# Nanobody substitutions against an Actinomycetes EF-hand domain-containing protein

This site on an EF-hand domain-containing protein from Actinomycetes poses a mixed chemical problem. A binder has to satisfy exposed backbone along a strand edge, cover aromatic and aliphatic side chains, and accommodate the arginines beside them. All structures and binding outcomes here are computed predictions, with nothing measured in an experiment.

Target sequence: MGLIHAWRMQKLVSDARVAYERGDLTFVAGFDVDGRGRVSMKKIRKEIDLIVSAVEPIGWQCVGVEQFFATVDINFVRA

Starting nanobody: EVQVVESGGGLVQPGGSLRLSCAASGFTSPFSEYEIGWYRQAPGNQHERVAIITDLGTTYYPDSVKGRFTISRDNAKNTGYLQMNSLKSEDTAVYYCATFRDTNDIEFLLYWGQGTQVTVSS

Predicted structure:
């Protein structure tokens, strides 16, 4: 979650803005967990919080988070 | 030391088949308690989850591979498999195996392999 993470965040915010300006009713932000061995849910929550903080100011509202295997999806609707 | 190692990749013609293996070793808890997943990544693309098999044997596939790929496991051999049929050029990628075990509400276990290259080309 170093340099790759930063580039992913920039693209994710860009995608969220495009979807908002296009009039989409929903937006999903996803990431795959990058880790080995024991992975802390605190680290995952921190990543979720970073994404939510970057996306909501565009005009989105987080309504749920789902994890399936190593993939985390954050669901947004228009605020 | 815990290791997850993929094998079985290679060069194949469109319409062909490959079987990937995911060999696990060094686990301190039973392999049967882990879920097994396959992800793939082509150059310049994000990871794509292509198959999951749970510890109870339930499987999940995205539409892009459904009907063509089959994940399976042999717990006695600590090994997972991905049978890939009707391969297309779009399936060209590095394929990664991962193992996942939910332990409690503060941690989980996750191990990734190093990847095996699959190239579909005429």
């Amino acid at each position: 979650m170093g340099l790759i993470h930063a580039w992913r965040m920039q693209k994710l915010v860009s995608d969220a803005r495009v979807a908002y300006e296009r009039g989409d009713l929903t937006f999903v932000a996803g990431f795959d967990v990058d880790g080995r061995g024991r992975v802390s849910m605190k680290k995952i929550r921190k990543e979720i919080d970073l994404i939510v903080s970057a996306v909501e100011p565009i005009g989105w509202q987080c309504v749920g988070v789902e994890q399936f295997f190593a993939t985390v999806d954050i669901n947004f609707v228009r605020a | 030391e815990v290791q997850v190692v993929e094998s079985g990749g290679g060069l194949v013609q469109p319409g062909g088949s490959l079987r990937l293996s995911c060999a696990a070793s060094g686990f301190t808890s039973p392999f049967s308690e882990y879920e097994i997943g396959w992800y793939r990544q082509a150059p310049g693309n994000q990871h794509e989850r292509v198959a999951i098999i749970t510890d109870l044997g339930t499987t999940y596939y995205p539409d892009s591979v459904k009907g063509r790929f089959t994940i399976s496991r042999d717990n006695a051999k600590n090994t997972g498999y991905l049978q890939m049929n009707s391969l297309k050029s779009e399936d060209t990628a590095v394929y990664y195996c991962a193992t996942f075990r939910d332990t409690n509400d503060i941690e989980f276990l996750l191990y990734w392999g190093q990847g095996t290259q699959v190239t579909v080309s005429s």

Numbering is sequential along each chain and follows no antibody scheme. At the start, the binder's CDR3 hydrogen-bonds to the backbone of target Gly37, Val39 and Met41, while framework and CDR side chains gather around target Phe68 and Phe69. Each mutant is compared with the parent, the best design up to that point.

## 1. I106D

The predicted interaction between the target and the I106D mutant benefits. Both isoleucine and aspartate at this CDR3 position make a backbone hydrogen bond with target Met41, so no new contact explains the gain. A carboxylate may suit the start of the target helix, with Arg45 nearby, better than a hydrocarbon does. Asp106 is carried forward.

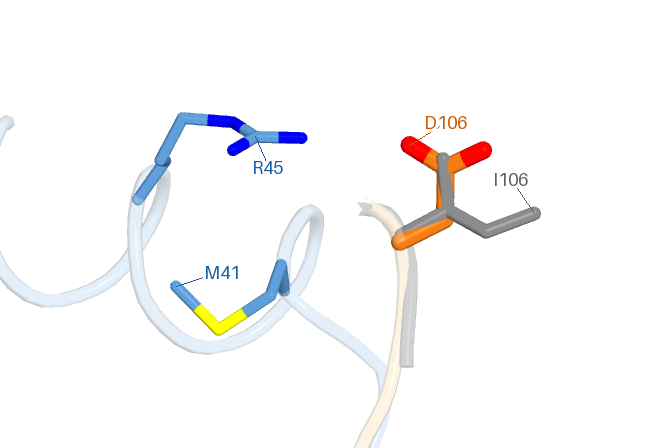
I106D beside target Met41 and Arg45, with the old side chain gray, the new one orange and target residues blue. Each close-up shows one of several predicted models, with close polar atoms joined by dashes; the discussion ignores those that don't recur across predictions.

## 2. E107W

The E107W mutant keeps about the same predicted affinity. In CDR3, Glu107 lies against target Arg38 and forms a salt bridge with it, whereas tryptophan retains only the packing. The indole's broad face may make up for the lost charge pair. The parent keeps Glu107.

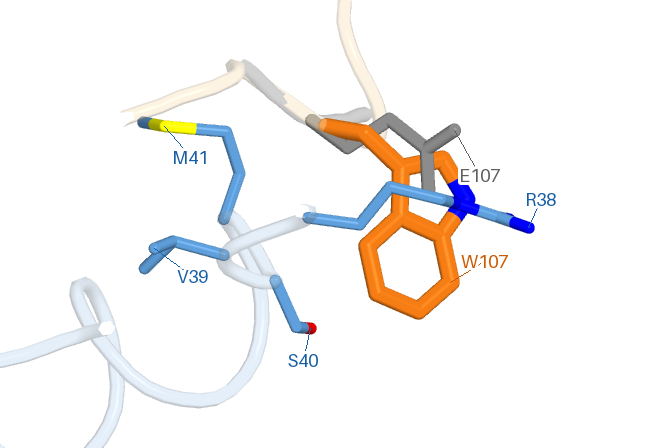
E107W with target Arg38, Val39, Ser40 and Met41.

## 3. L110H

With L110H, computed affinity for the target worsens sharply. Leu110 of CDR3 nestles against target Val33 and Ala70 and pairs its backbone with target Gly37. The histidine mutant cannot be placed reliably, so its contacts are unknown, but a polar ring plausibly fits this nonpolar spot poorly.

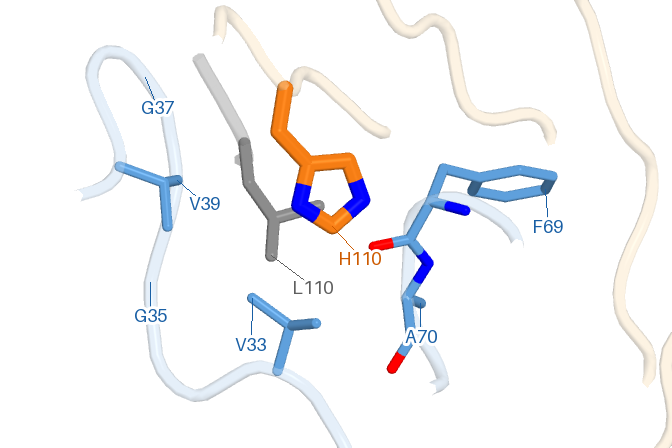
L110H among target Val33, Gly37, Val39 and Ala70.

## 4. Y60F

After Y60F, the modelled interaction is essentially undisturbed. Either ring at this CDR2 position rests on target Phe68, which suggests that the tyrosine hydroxyl adds little. Tyr60 stays.

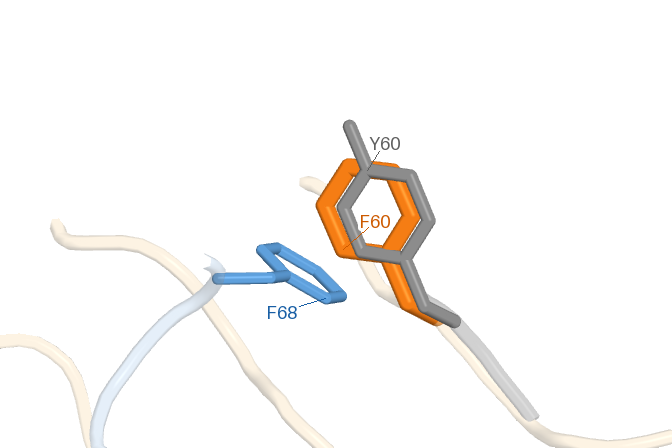
Y60F next to target Phe68.

## 5. N104S

If N104S were made, predicted binding would probably be untouched. Neither asparagine nor serine at this CDR3 position holds a lasting contact with the target, consistent with a neutral exchange of small polar groups. Asn104 stays.

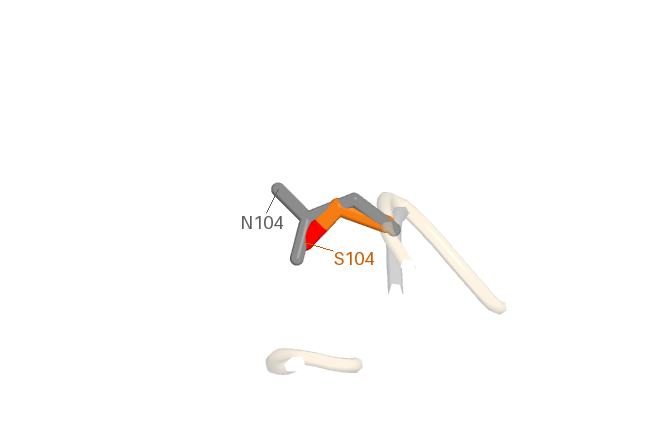
N104S, with no target residue close enough to draw.

## 6. L110S

L110S is expected to weaken binding greatly. Serine lacks most of the hydrocarbon that binder Leu110 lays against target Val33 and Ala70, and again no dependable bound arrangement emerges. Since a small polar residue and a large one both fare badly, the likely requirement is a nonpolar side chain that fills the space.

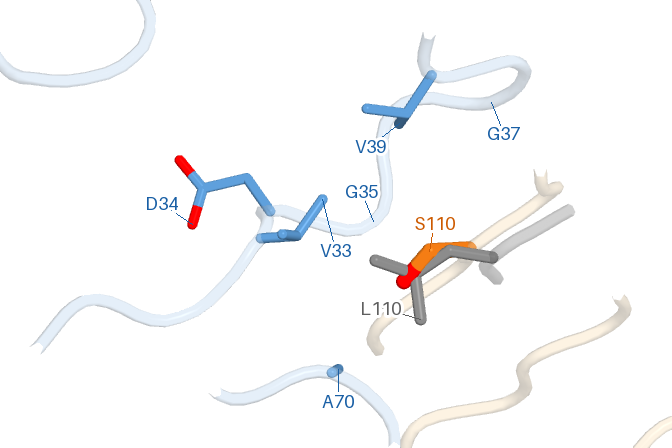
L110S among target Val33, Gly37, Val39 and Ala70.

## 7. F100W

The computed interaction between the target and the F100W mutant suffers. Phe100 of CDR3 contacts target Phe69, and tryptophan reaches target Ala70 as well.

The framework contacts also shift. Binder Tyr39 gives up its packing against target Asp32 and Phe69 and its hydrogen bond to the Ala70 backbone, settling against target Thr71. Binder Gln46 meets target Gly30, and binder Arg49 forms a salt bridge with target Asp73. The bulkier ring seems to disturb more than these additions repay, and Phe100 stays.

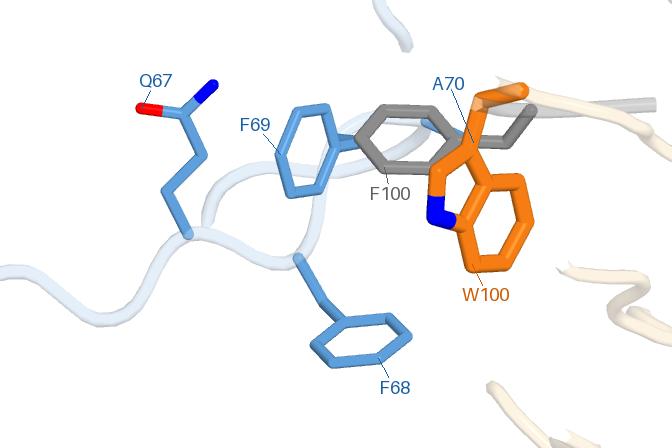
F100W with target Gln67, Phe68, Phe69 and Ala70.

## 8. T103L

The T103L mutant gains predicted affinity. Thr103 of CDR3 only grazes target Arg38, while leucine packs against it. Arginine has a hydrocarbon stem beneath its charged tip, and a longer nonpolar neighbor probably covers more of it. Leu103 joins Asp106 in the parent.

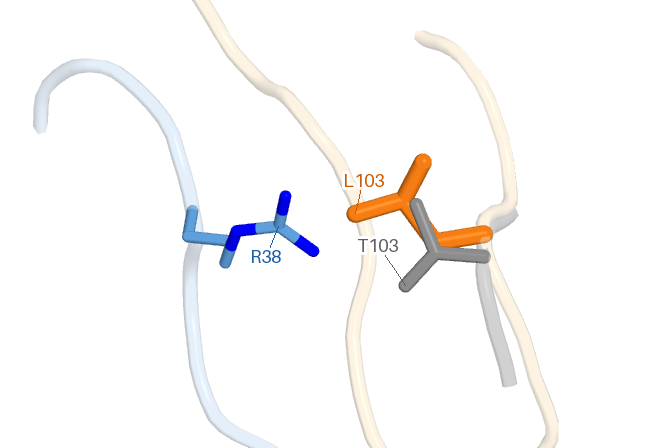
T103L beside target Arg38.

## 9. I52F

With I52F, modelled affinity falls steeply. Both residues at this CDR2 position contact target Phe68 and Phe69. However, binder Arg49 loses its packing and backbone hydrogen bond with target Phe68, instead leaning on target Thr71 and pairing with Asp73, while binder Tyr39 gains packing against target Ala70. The added ring may crowd the target's aromatic pair and displace its other partners.

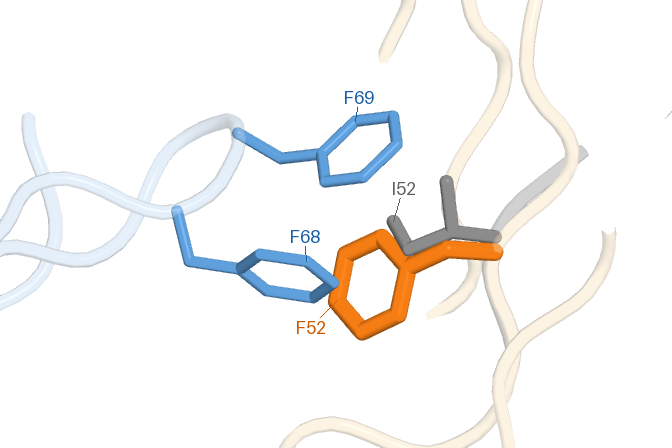
I52F with target Phe68 and Phe69.

## 10. T99H

Due to T99H, the predicted interaction is severely undermined. Thr99 of CDR3 brushes target Phe69, and histidine has no stable target contact. Binder His47 comes away from target Asp32, although binder Asp106 gains a salt bridge with target Arg45. These changes hardly explain so large a loss; histidine may distort the base of the loop.

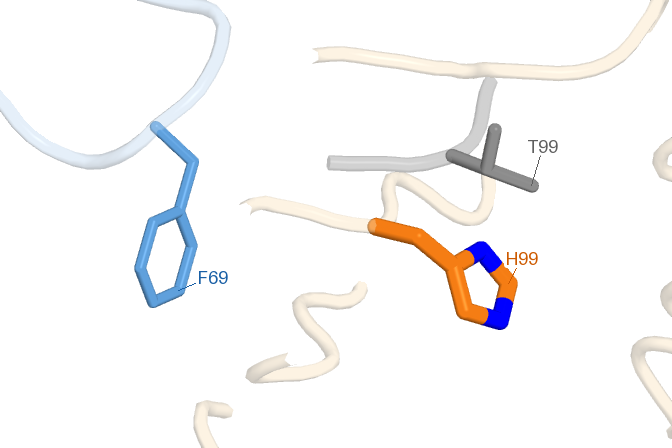
T99H near target Phe69.

## 11. F108I

If F108I were made, binding would be expected to suffer badly. Phe108 of CDR3 spans target Val33, Val39, Met41 and Ile44. Isoleucine preserves the backbone hydrogen bond and packing with Val39 but loses the rest. Hydrophobicity alone appears insufficient without the reach of the ring.

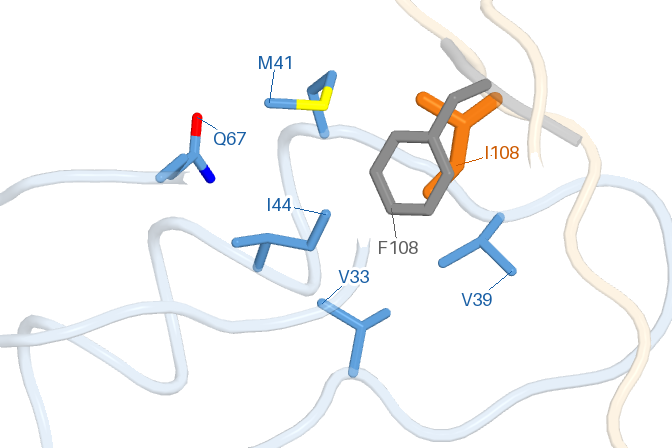
F108I among target Val33, Val39, Met41 and Ile44.

## 12. D106V

D106V is expected to weaken binding substantially, although the backbone hydrogen bond with target Met41 survives. Valine, like the original isoleucine, is nonpolar and β-branched. Both rank below aspartate, which suggests a preference of charge or backbone geometry that the direct contacts do not reveal.

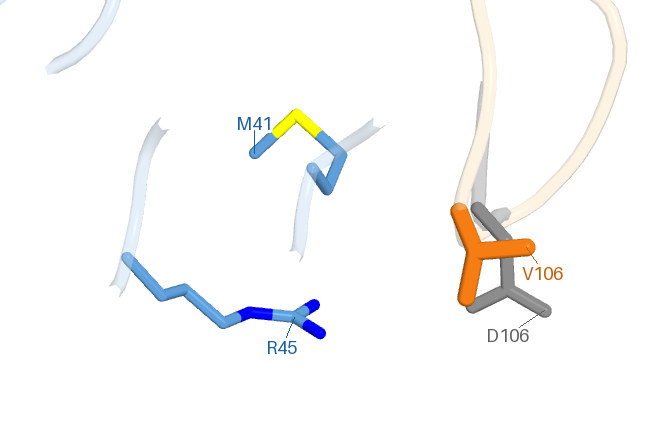
D106V beside target Met41 and Arg45.

## 13. F100V

The modelled interaction between the target and the F100V mutant is largely unaffected. Valine still touches target Phe69, and binder Leu110 trades target Ala70 for Val39. An aromatic ring therefore seems dispensable at binder position 100. The parent is unchanged.

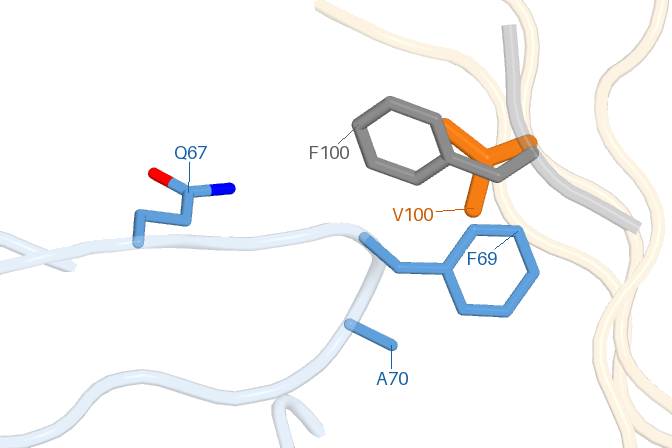
F100V with target Gln67, Phe69 and Ala70.

## 14. F100R

The F100R mutant gains computed affinity. Arginine maintains the packing against target Phe69 and adds a hydrogen bond to its backbone. Elsewhere, binder Leu110 picks up target Val39, binder Arg49 loses its bond to the target Phe68 backbone, and binder Phe108 leaves target Val33.

The advantage may come from a flexible stem with a hydrogen-bonding tip, since phenylalanine, tryptophan and valine only pack here. Arg100 enters the parent alongside Leu103 and Asp106.

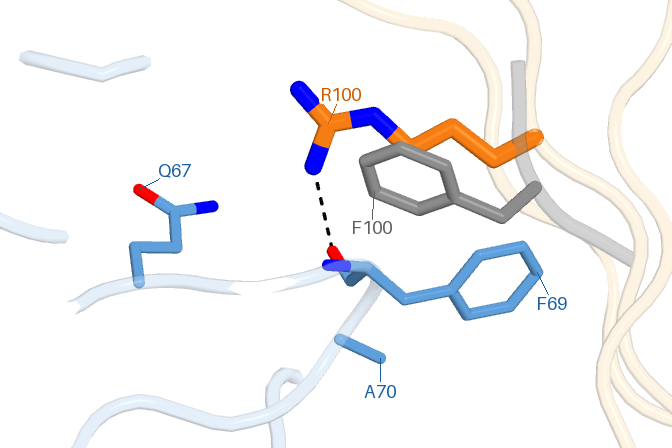
F100R with target Gln67, Phe69 and Ala70.

## 15. L56D

With L56D, predicted affinity is roughly maintained. Neither residue at this CDR2 position engages the target consistently, which may be why the added charge is tolerated. Binder Leu110 loses contact with target Val39 at no evident cost. Leu56 stays.

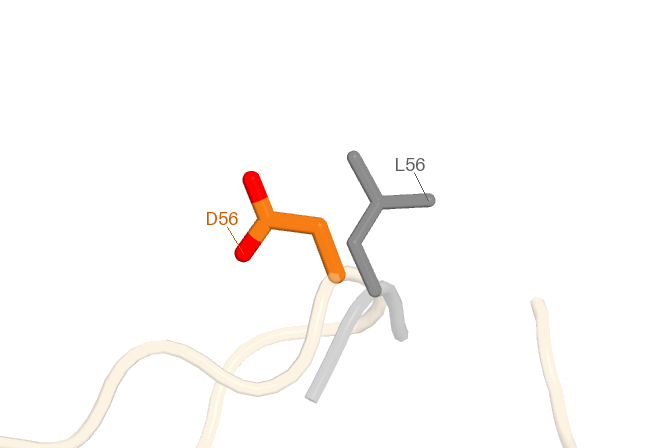
L56D, with no target residue within drawing range.

## 16. G37L

Due to G37L, the computed interaction is heavily undermined. Binder Gly37, in CDR1, scarcely reaches target Phe69, and leucine makes full contact. Yet binder Tyr39 loses its packing with target Asp32 and its hydrogen bonds to the backbone of target Ala70 and Thr71. A new salt bridge from binder Asp106 to target Arg45 does not compensate. Glycine probably leaves room for the target loop to sit close to the framework.

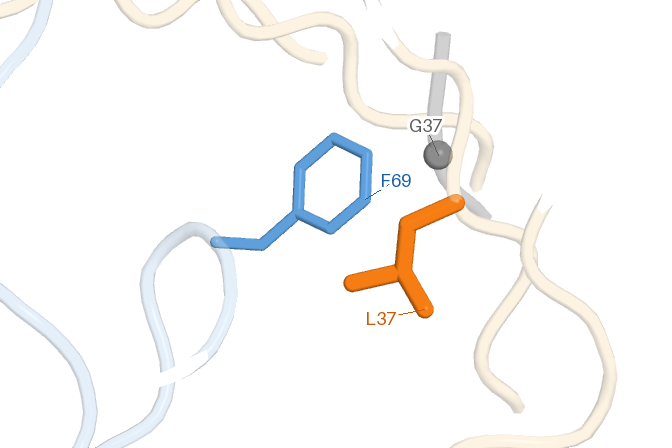
Binder substitution G37L next to target Phe69.

## 17. D105S

If D105S were made, modelled binding would probably change little. Aspartate and serine at this CDR3 position both only skim target Met41, so the negative charge appears unnecessary. Asp105 stays.

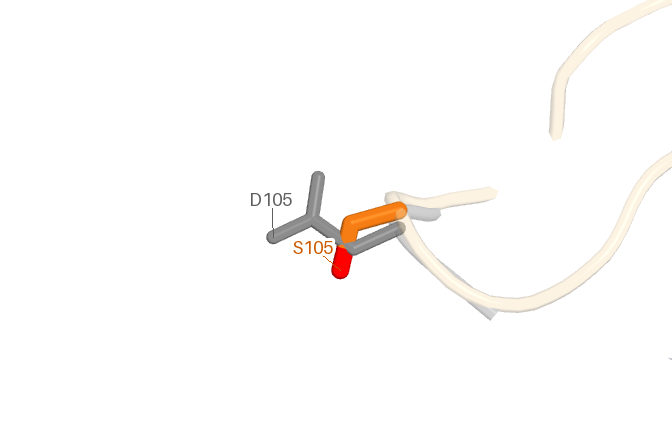
D105S, with no target residue near enough to show.

## 18. D105K

D105K is expected to leave binding about as it is. Lysine makes the same marginal contact with target Met41. Tolerance of even a charge reversal suggests that this side chain faces mostly solvent. The parent keeps Asp105.

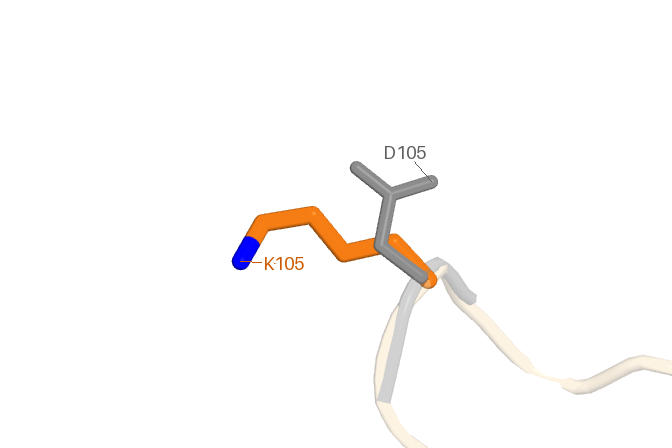
D105K, with no target residue close enough to draw.

## The resulting design

The best design of the series is F100R+T103L+I106D. Its predicted binding is far better than that of the start, and its interface is modelled with moderate confidence.

Final sequence: EVQVVESGGGLVQPGGSLRLSCAASGFTSPFSEYEIGWYRQAPGNQHERVAIITDLGTTYYPDSVKGRFTISRDNAKNTGYLQMNSLKSEDTAVYYCATRRDLNDDEFLLYWGQGTQVTVSS

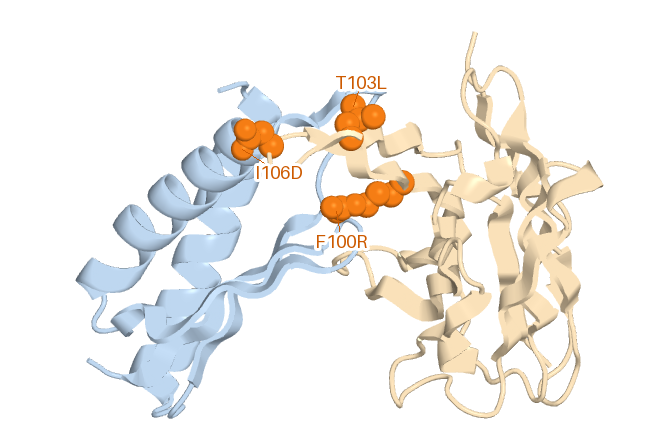
The whole final complex, with the target pale blue, the binder pale orange and the side chains of F100R+T103L+I106D as orange spheres.

## What this target wants from a binder

The predictions favor a CDR3 whose positions 106, 108 and 110 pair with the backbone of target Met41, Val39 and Gly37. Along this stretch they prefer aspartate to a branched hydrocarbon at 106, a large hydrophobic ring at 108, and leucine to a polar residue at 110. Target Arg38 is best served by nonpolar cover from binder Leu103, while its salt bridge to binder Glu107 appears replaceable.

Around target Phe68 and Phe69, the favored binder has an arginine at 100 that both packs and hydrogen-bonds, and it retains an aromatic ring at 60 and the framework contacts of Tyr39, His47 and Arg49. Binder positions 56, 104 and 105 tolerate the substitutions tried. The predictions argue against adding bulk at binder Gly37, Ile52 or Thr99, placing tryptophan at 100, shrinking Phe108, or making position 110 polar.